# Side-chain swaps in a nanobody directed at ParE

The target is the plasmid stabilization system protein ParE from Opitutaceae: MKASFNRLAEAELIAAARYLQTEAGLGREFLNEYQAWEGRTRRFPASCPEIAPGVRCGFLKRFKYHVTYTIRGDTLRILYVRSARQAPLRNLLRG

The starting binder is a nanobody (VHH): QVQLQESGGGLVQPGGSLRLSCAASGTTFSLQITGWYRQAPGKERELVASILVDGNAKYAESVEGRFTISRDNVKNTLYLQMNSLKPEDTAMYYCRDILTDSWGQGTQVTVSS

Here is the predicted structure of the unmutated complex.
Amino acid sequence: MKASFNRLAEAELIAAARYLQTEAGLGREFLNEYQAWEGRTRRFPASCPEIAPGVRCGFLKRFKYHVTYTIRGDTLRILYVRSARQAPLRNLLRG
Amino acid sequence: QVQLQESGGGLVQPGGSLRLSCAASGTTFSLQITGWYRQAPGKERELVASILVDGNAKYAESVEGRFTISRDNVKNTLYLQMNSLKPEDTAMYYCRDILTDSWGQGTQVTVSS
């Protein structure tokens, strides 16, 4: 299964990694956790709970980030990457 | 901080090829979100090719089909294979670690007959 990013989600992941690098020197460790989560989720795309019809949300346990995605054919489509400290998503408008 | 060192630049005739290398140094380091940039005299630095979060290579339109970015995580080295070189490709070429916003010193590529 392939993975792809909504443009805003890719920017969110990069911004999170750069923030963690600047504040704690842990940007690479964050990207490692994301990539491990993505690898598992590409193998088992329905393993994360649905938060809306066809929209699922995974959790990066160490860094406390949510990764929201859909499954489109053979593609895991990443829609959001948000800190768990952020308010819950109100509208899931990205594709 | 990561230290980056480019090599492989030089003088080549139009239609020729060069392979640029960027060695990254630093303990327990890998290049995860990286790119090659270039700057011609009097112009702004521009992105040439990158490997971002999805692991796919992305290219500037002007080099697509001619240049190939790759990396070797064992050697901790980023590569740019440049084929079918044109005089317009003449520039100083830099590698960048986007995560840390670190740049190398650059390597000159000159395409001239």

The site is largely helical. ParE offers a hydrophobic patch around Phe5, Ile14 and Leu31, bordered by acidic Glu10 and Glu38, basic Arg18 and Arg28, and several polar residues. Numbering runs sequentially along each chain and follows no antibody scheme. All structures and effects on binding described here are computed predictions, not laboratory measurements.

## Serine in place of Val53

With serine in place of Val53 in CDR2, the predicted effect is negative. Valine rests against ParE's Phe5, Leu13 and Ile14, whereas the serine design cannot be placed reliably on the target. A small hydroxyl side chain probably covers this hydrophobic surface poorly.

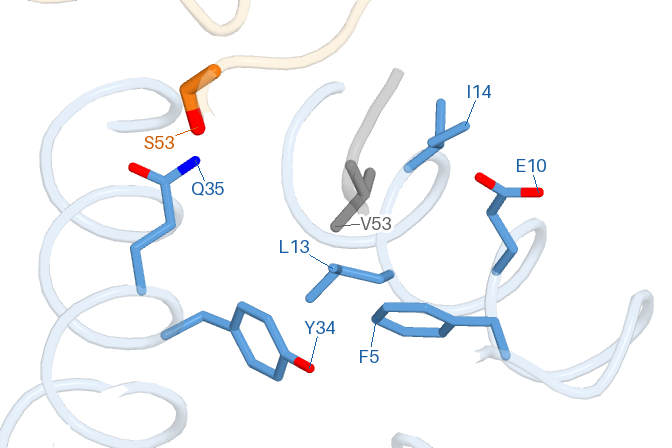
Serine (orange) in place of Val53 (gray), laid onto the earlier pose, with target residues in blue, including Phe5, Leu13 and Ile14. Dashes in these pictures mark polar contacts in a single prediction; some don't hold up in repeat predictions, and the text doesn't count them.

## Threonine in place of Leu31

Threonine in place of the binder's Leu31 is expected to hurt. This CDR1 leucine has no consistent contact with ParE, yet the swap leaves the binding arrangement uncertain. Contacts do not explain the loss, though leucine may support the loop's shape.

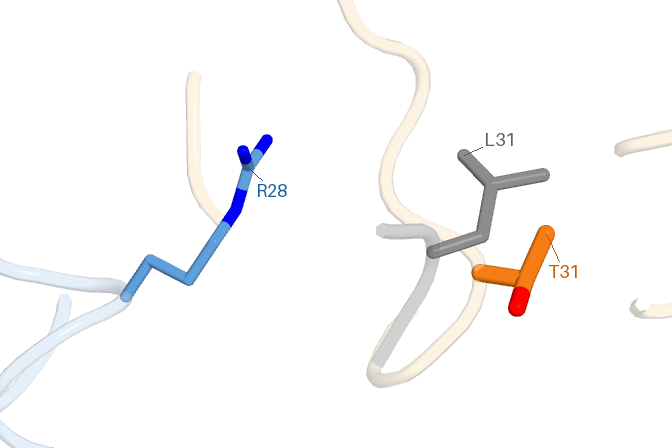
Threonine in place of the binder's Leu31, with ParE's Arg28.

## Arginine in place of Thr100

The design with arginine in place of Thr100 in CDR3 scores below the start. Threonine touches ParE's Gln21, while arginine yields no dependable complex. Its positive charge may be unwelcome near the target's Arg18 and Arg28.

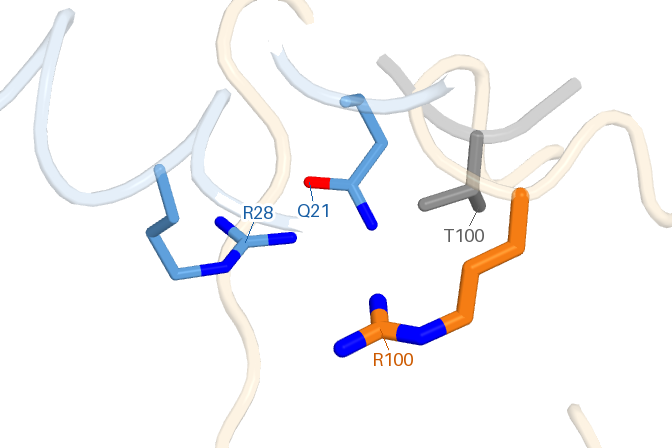
Arginine in place of Thr100, laid onto the earlier pose, with ParE's Gln21 and Arg28.

## Tyrosine in place of Asp97

Tyrosine in place of Asp97 is predicted to weaken binding. In the starting design, this CDR3 aspartate forms a salt bridge with ParE's Arg28; with tyrosine, no clear placement emerges. The small carboxylate could matter for charge matching, loop shape or both.

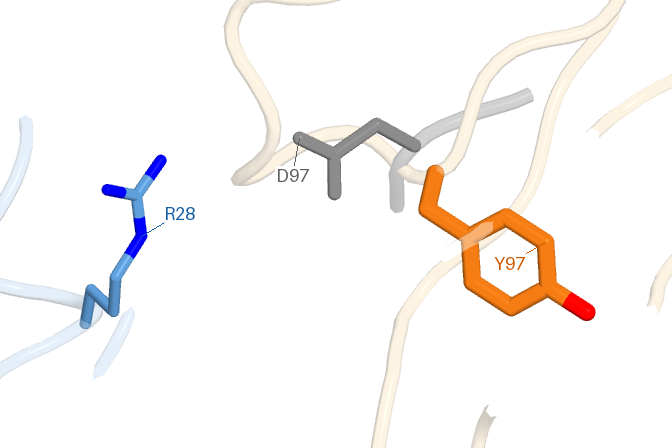
Tyrosine in place of Asp97, with ParE's Arg28.

## Tyrosine in place of Ile33

Tyrosine in place of Ile33 in CDR1 comes out behind in the prediction. Isoleucine lies against ParE's Ile14 and Leu31, but the new complex is too uncertain to assign contacts. The aromatic ring is plausibly too large for this space.

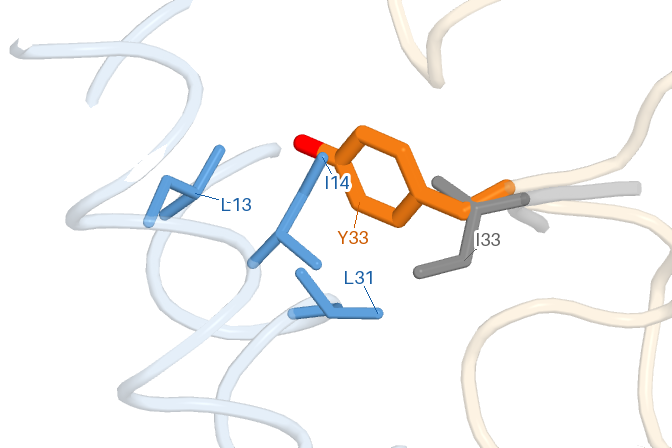
Tyrosine in place of Ile33, with ParE's Leu13, Ile14 and Leu31.

## Phenylalanine in place of Leu99

For phenylalanine in place of Leu99, the predicted effect is negative, so the start remains the current lead. This CDR3 leucine nestles among ParE's Ala17, Arg18, Gln21, Gly27, Arg28 and Leu31. Phenylalanine is also hydrophobic but gives no trustworthy placement, suggesting that shape matters here.

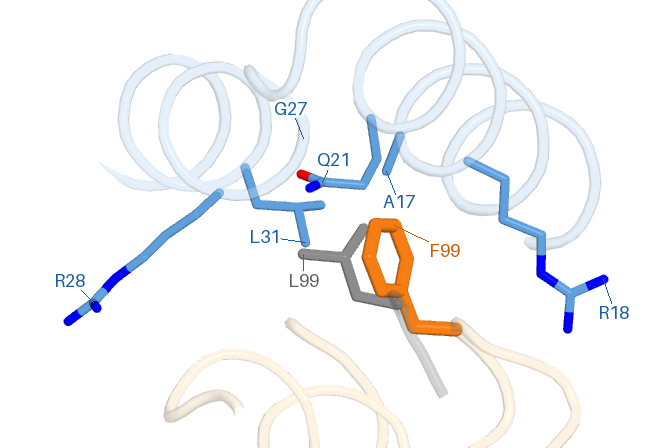
Phenylalanine in place of Leu99, with target residues including Ala17, Gln21 and Leu31.

## Asparagine in place of Asp54

Asparagine in place of Asp54 is predicted to strengthen binding greatly, and this design becomes the current lead. The CDR2 aspartate touches ParE's Phe5 but sits near the similarly charged Glu10. Asparagine instead meets the target's Glu38 and hydrogen-bonds to it. The likely benefit is that a neutral hydrogen-bond donor replaces a repelled charge.

Elsewhere, the binder's Leu52 and Lys58 settle against ParE's Ile14 and Glu10 respectively, while its Phe29 loses contact with the target's Arg28.

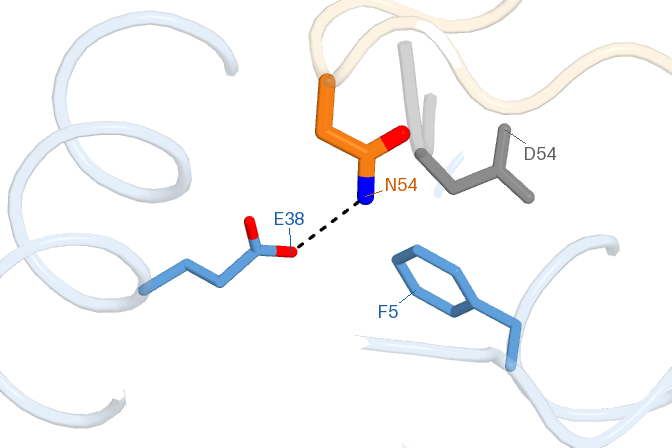
Asparagine in place of Asp54, with ParE's Phe5 and Glu38.

## Arginine in place of Lys58

Arginine in place of Lys58 scores above the current lead and is carried forward. Both side chains form a salt bridge with ParE's Glu10 and lie near its positive Arg7. Arginine also leans against Arg7 and hydrogen-bonds to the backbone of the target's Phe5. Its broad guanidinium group probably helps by serving several partners at once.

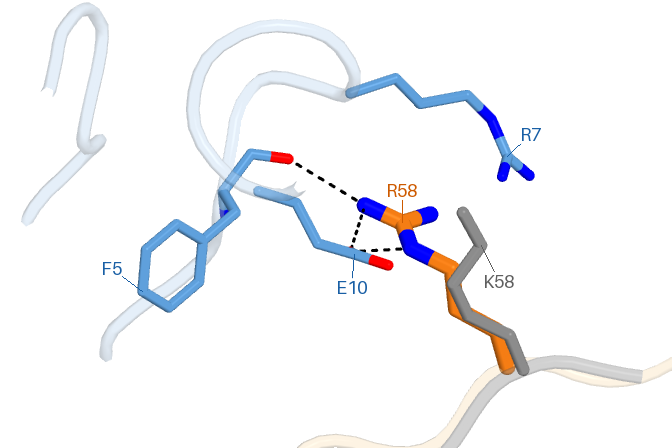
Arginine in place of Lys58, with ParE's Phe5, Arg7 and Glu10.

## Arginine in place of Leu52

With arginine in place of Leu52, the design comes out far behind in the prediction. Leucine's contacts with ParE's Phe5, Glu10 and Ile14 give way to a salt bridge with Glu10. The binder's Val53 shifts from the target's Gln35 to Leu13, and its Gln32 and Asn54 lose hydrogen bonds to ParE's Arg28 backbone and Glu38 respectively. Accommodating a long, charged side chain seems to disturb the wider interface.

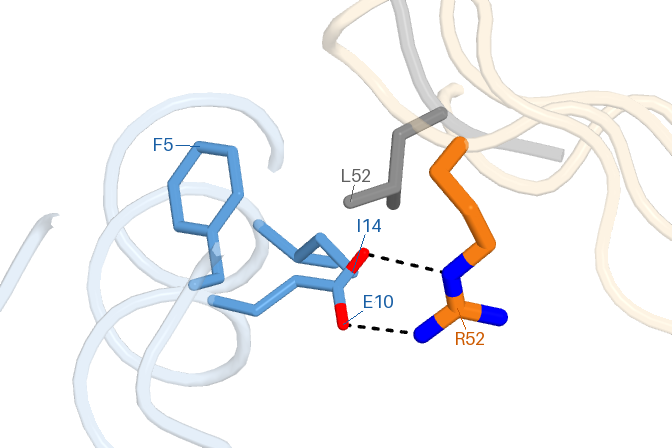
Arginine in place of Leu52, with ParE's Phe5, Glu10 and Ile14.

## Glutamate in place of Asp101

Glutamate in place of Asp101 is expected to hurt. Aspartate only grazes ParE's Arg18, whereas the longer glutamate forms a salt bridge with it. However, the binder's Ile98 loses its backbone hydrogen bond to that arginine, and its Val53 parts from the target's Leu31. These losses may outweigh the new charge pair.

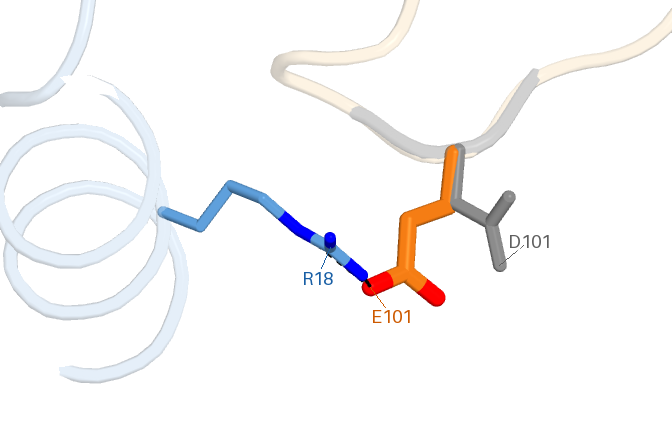
Glutamate in place of Asp101, with ParE's Arg18.

## Isoleucine in place of Ser30 and alanine in place of Thr34

Together, isoleucine in place of Ser30 and alanine in place of Thr34 have a positive predicted effect, and both CDR1 swaps join the current lead. Position 30 keeps its backbone hydrogen bond to ParE's Arg28, and position 34 has no persistent target contact before or after. The contacts do not explain the gain, and neither swap can be credited alone.

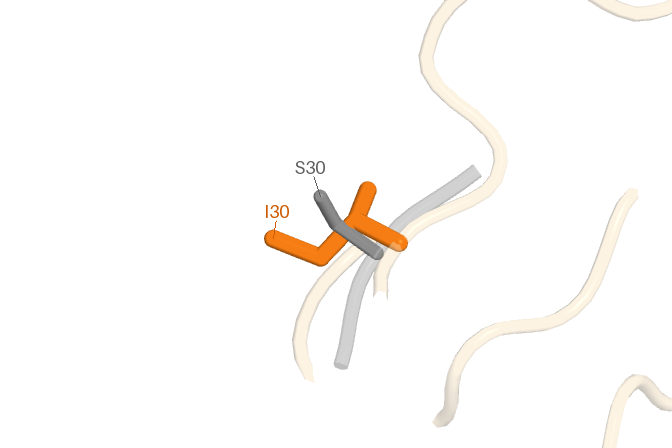
Isoleucine in place of Ser30, with no target residue close enough to be drawn.

## Asparagine in place of Leu52

Asparagine in place of Leu52 scores about level with the current lead and is not kept. It still touches ParE's Phe5 and Glu10, giving up Ile14 while gaining a hydrogen bond to Glu10. The binder's Asn54 also reaches the target's Phe5, while its Gln32 loses the bond to ParE's Arg28 backbone. Gains and losses appear to cancel.

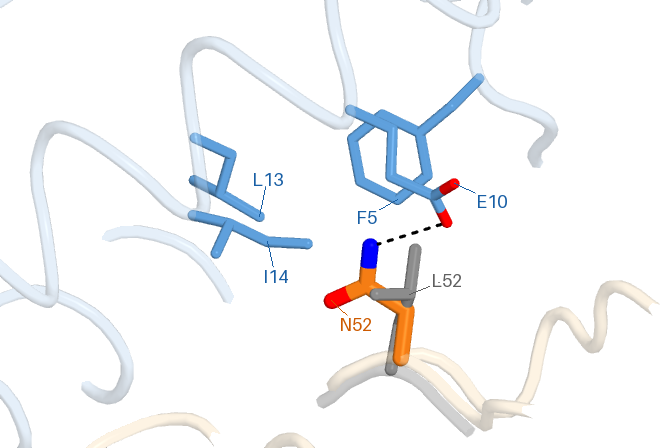
Asparagine in place of Leu52, with ParE's Phe5, Glu10, Leu13 and Ile14.

## Glycine in place of Phe29 and valine in place of Ile33

The prediction is essentially unchanged by glycine in place of Phe29 with valine in place of Ile33, so the current lead stands. Glycine retains little of phenylalanine's contact with ParE's Arg28, while valine preserves isoleucine's contacts with the target's Ile14 and Leu31. The ring seems dispensable, at least in this pairing.

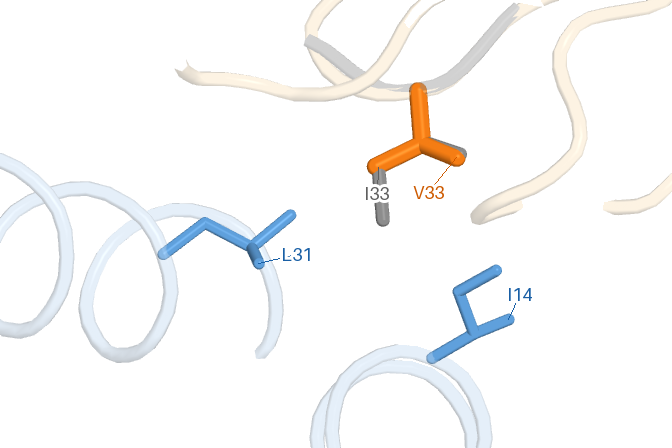
Valine in place of Ile33, with ParE's Ile14 and Leu31.

## Histidine in place of Phe29 and leucine in place of Ile98

Histidine in place of Phe29 with leucine in place of Ile98 is predicted to be roughly neutral, and neither is retained. Histidine still lies against ParE's Arg28, and leucine preserves the backbone hydrogen bond to its Arg18. The binder's Asp101 gains a salt bridge with that same Arg18, perhaps offset by its Leu99 losing contact with the target's Leu31.

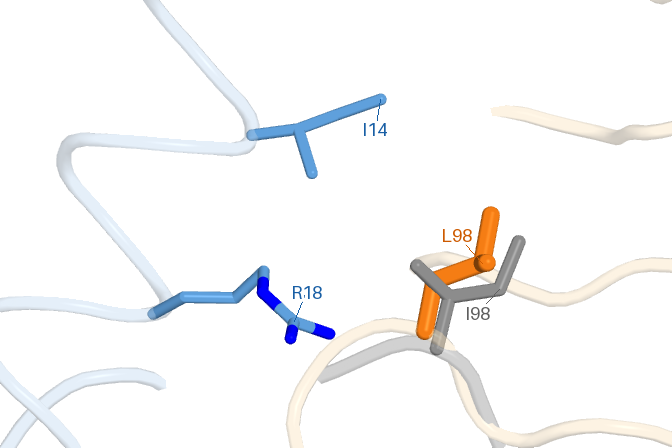
Leucine in place of Ile98, with ParE's Ile14 and Arg18.

## Glutamine in place of Asp97

Glutamine in place of Asp97 is predicted to weaken binding sharply. In the current lead, aspartate no longer has a stable target contact, and glutamine makes none either. The binder's Thr100 gains contact with ParE's Gln21, which hardly explains the loss. An indirect role for aspartate, perhaps in organizing CDR3, would fit both this result and the tyrosine swap.

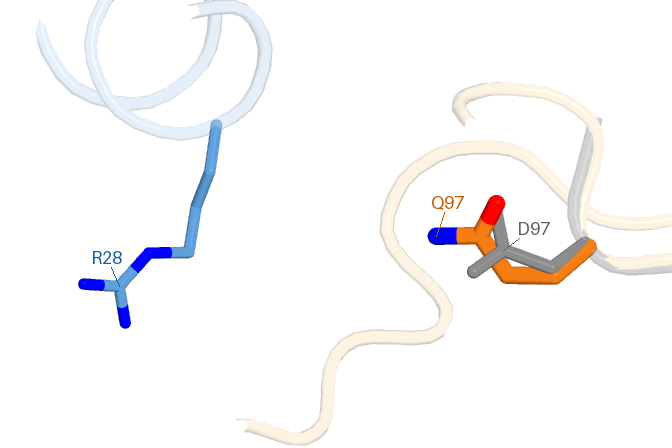
Glutamine in place of Asp97, with ParE's Arg28.

## Valine in place of Leu52 and serine in place of Asp101

Valine in place of Leu52 with serine in place of Asp101 comes out about even in the prediction and is not adopted. Like leucine, valine meets ParE's Phe5, Glu10 and Ile14. Serine hydrogen-bonds to the target's Arg18, which aspartate merely brushes. Both smaller side chains appear adequate in combination.

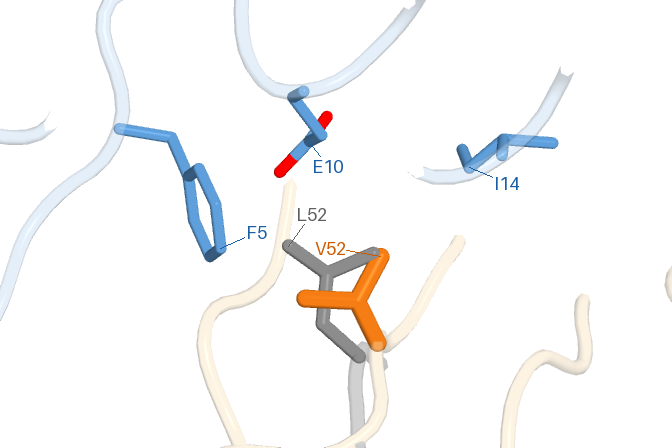
Valine in place of Leu52, with ParE's Phe5, Glu10 and Ile14.

## The final design and what ParE favors

The best design overall has this sequence: QVQLQESGGGLVQPGGSLRLSCAASGTTFILQIAGWYRQAPGKERELVASILVNGNARYAESVEGRFTISRDNVKNTLYLQMNSLKPEDTAMYYCRDILTDSWGQGTQVTVSS

It carries isoleucine in place of Ser30, alanine in place of Thr34, asparagine in place of Asp54 and arginine in place of Lys58. It scores far above the start, and its interface is predicted with confidence.

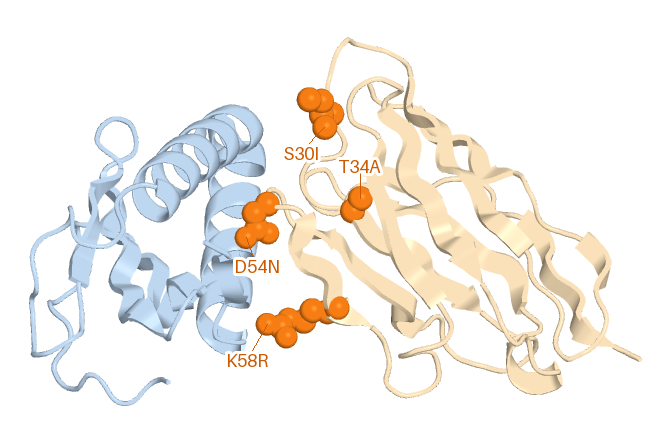
The final complex, with ParE in pale blue, the binder in pale orange and side chains that differ from the start as orange spheres.

The predictions favor a binder with moderately sized aliphatic side chains at positions 33, 53 and 99, covering the surface around ParE's Ile14 and Leu31. Near the target's Glu10 and Glu38, they favor a neutral amide at binder position 54 and arginine at 58. Position 52 accepts compact, uncharged residues, whether polar or hydrophobic.

Hydrogen bonds complete the modelled interface: the binder's Gln32 engages ParE's Arg28 and Asn32, its Asn56 reaches the backbone of ParE's Ala3, and its backbone at 30, 53 and 98 meets the target's Arg28, Gln35 and Arg18 respectively. The predictions also support keeping the binder's Ile30 and Ala34 as a pair, along with its Leu31 and Asp97, although direct contacts do not account for their value.

They disfavor aromatic bulk at binder positions 33 and 99, serine at 53, negative charge at 54, arginine at 52 or 100, and glutamate at 101. On this surface, a new salt bridge is not expected to help when it comes at the cost of existing hydrogen bonds and packing.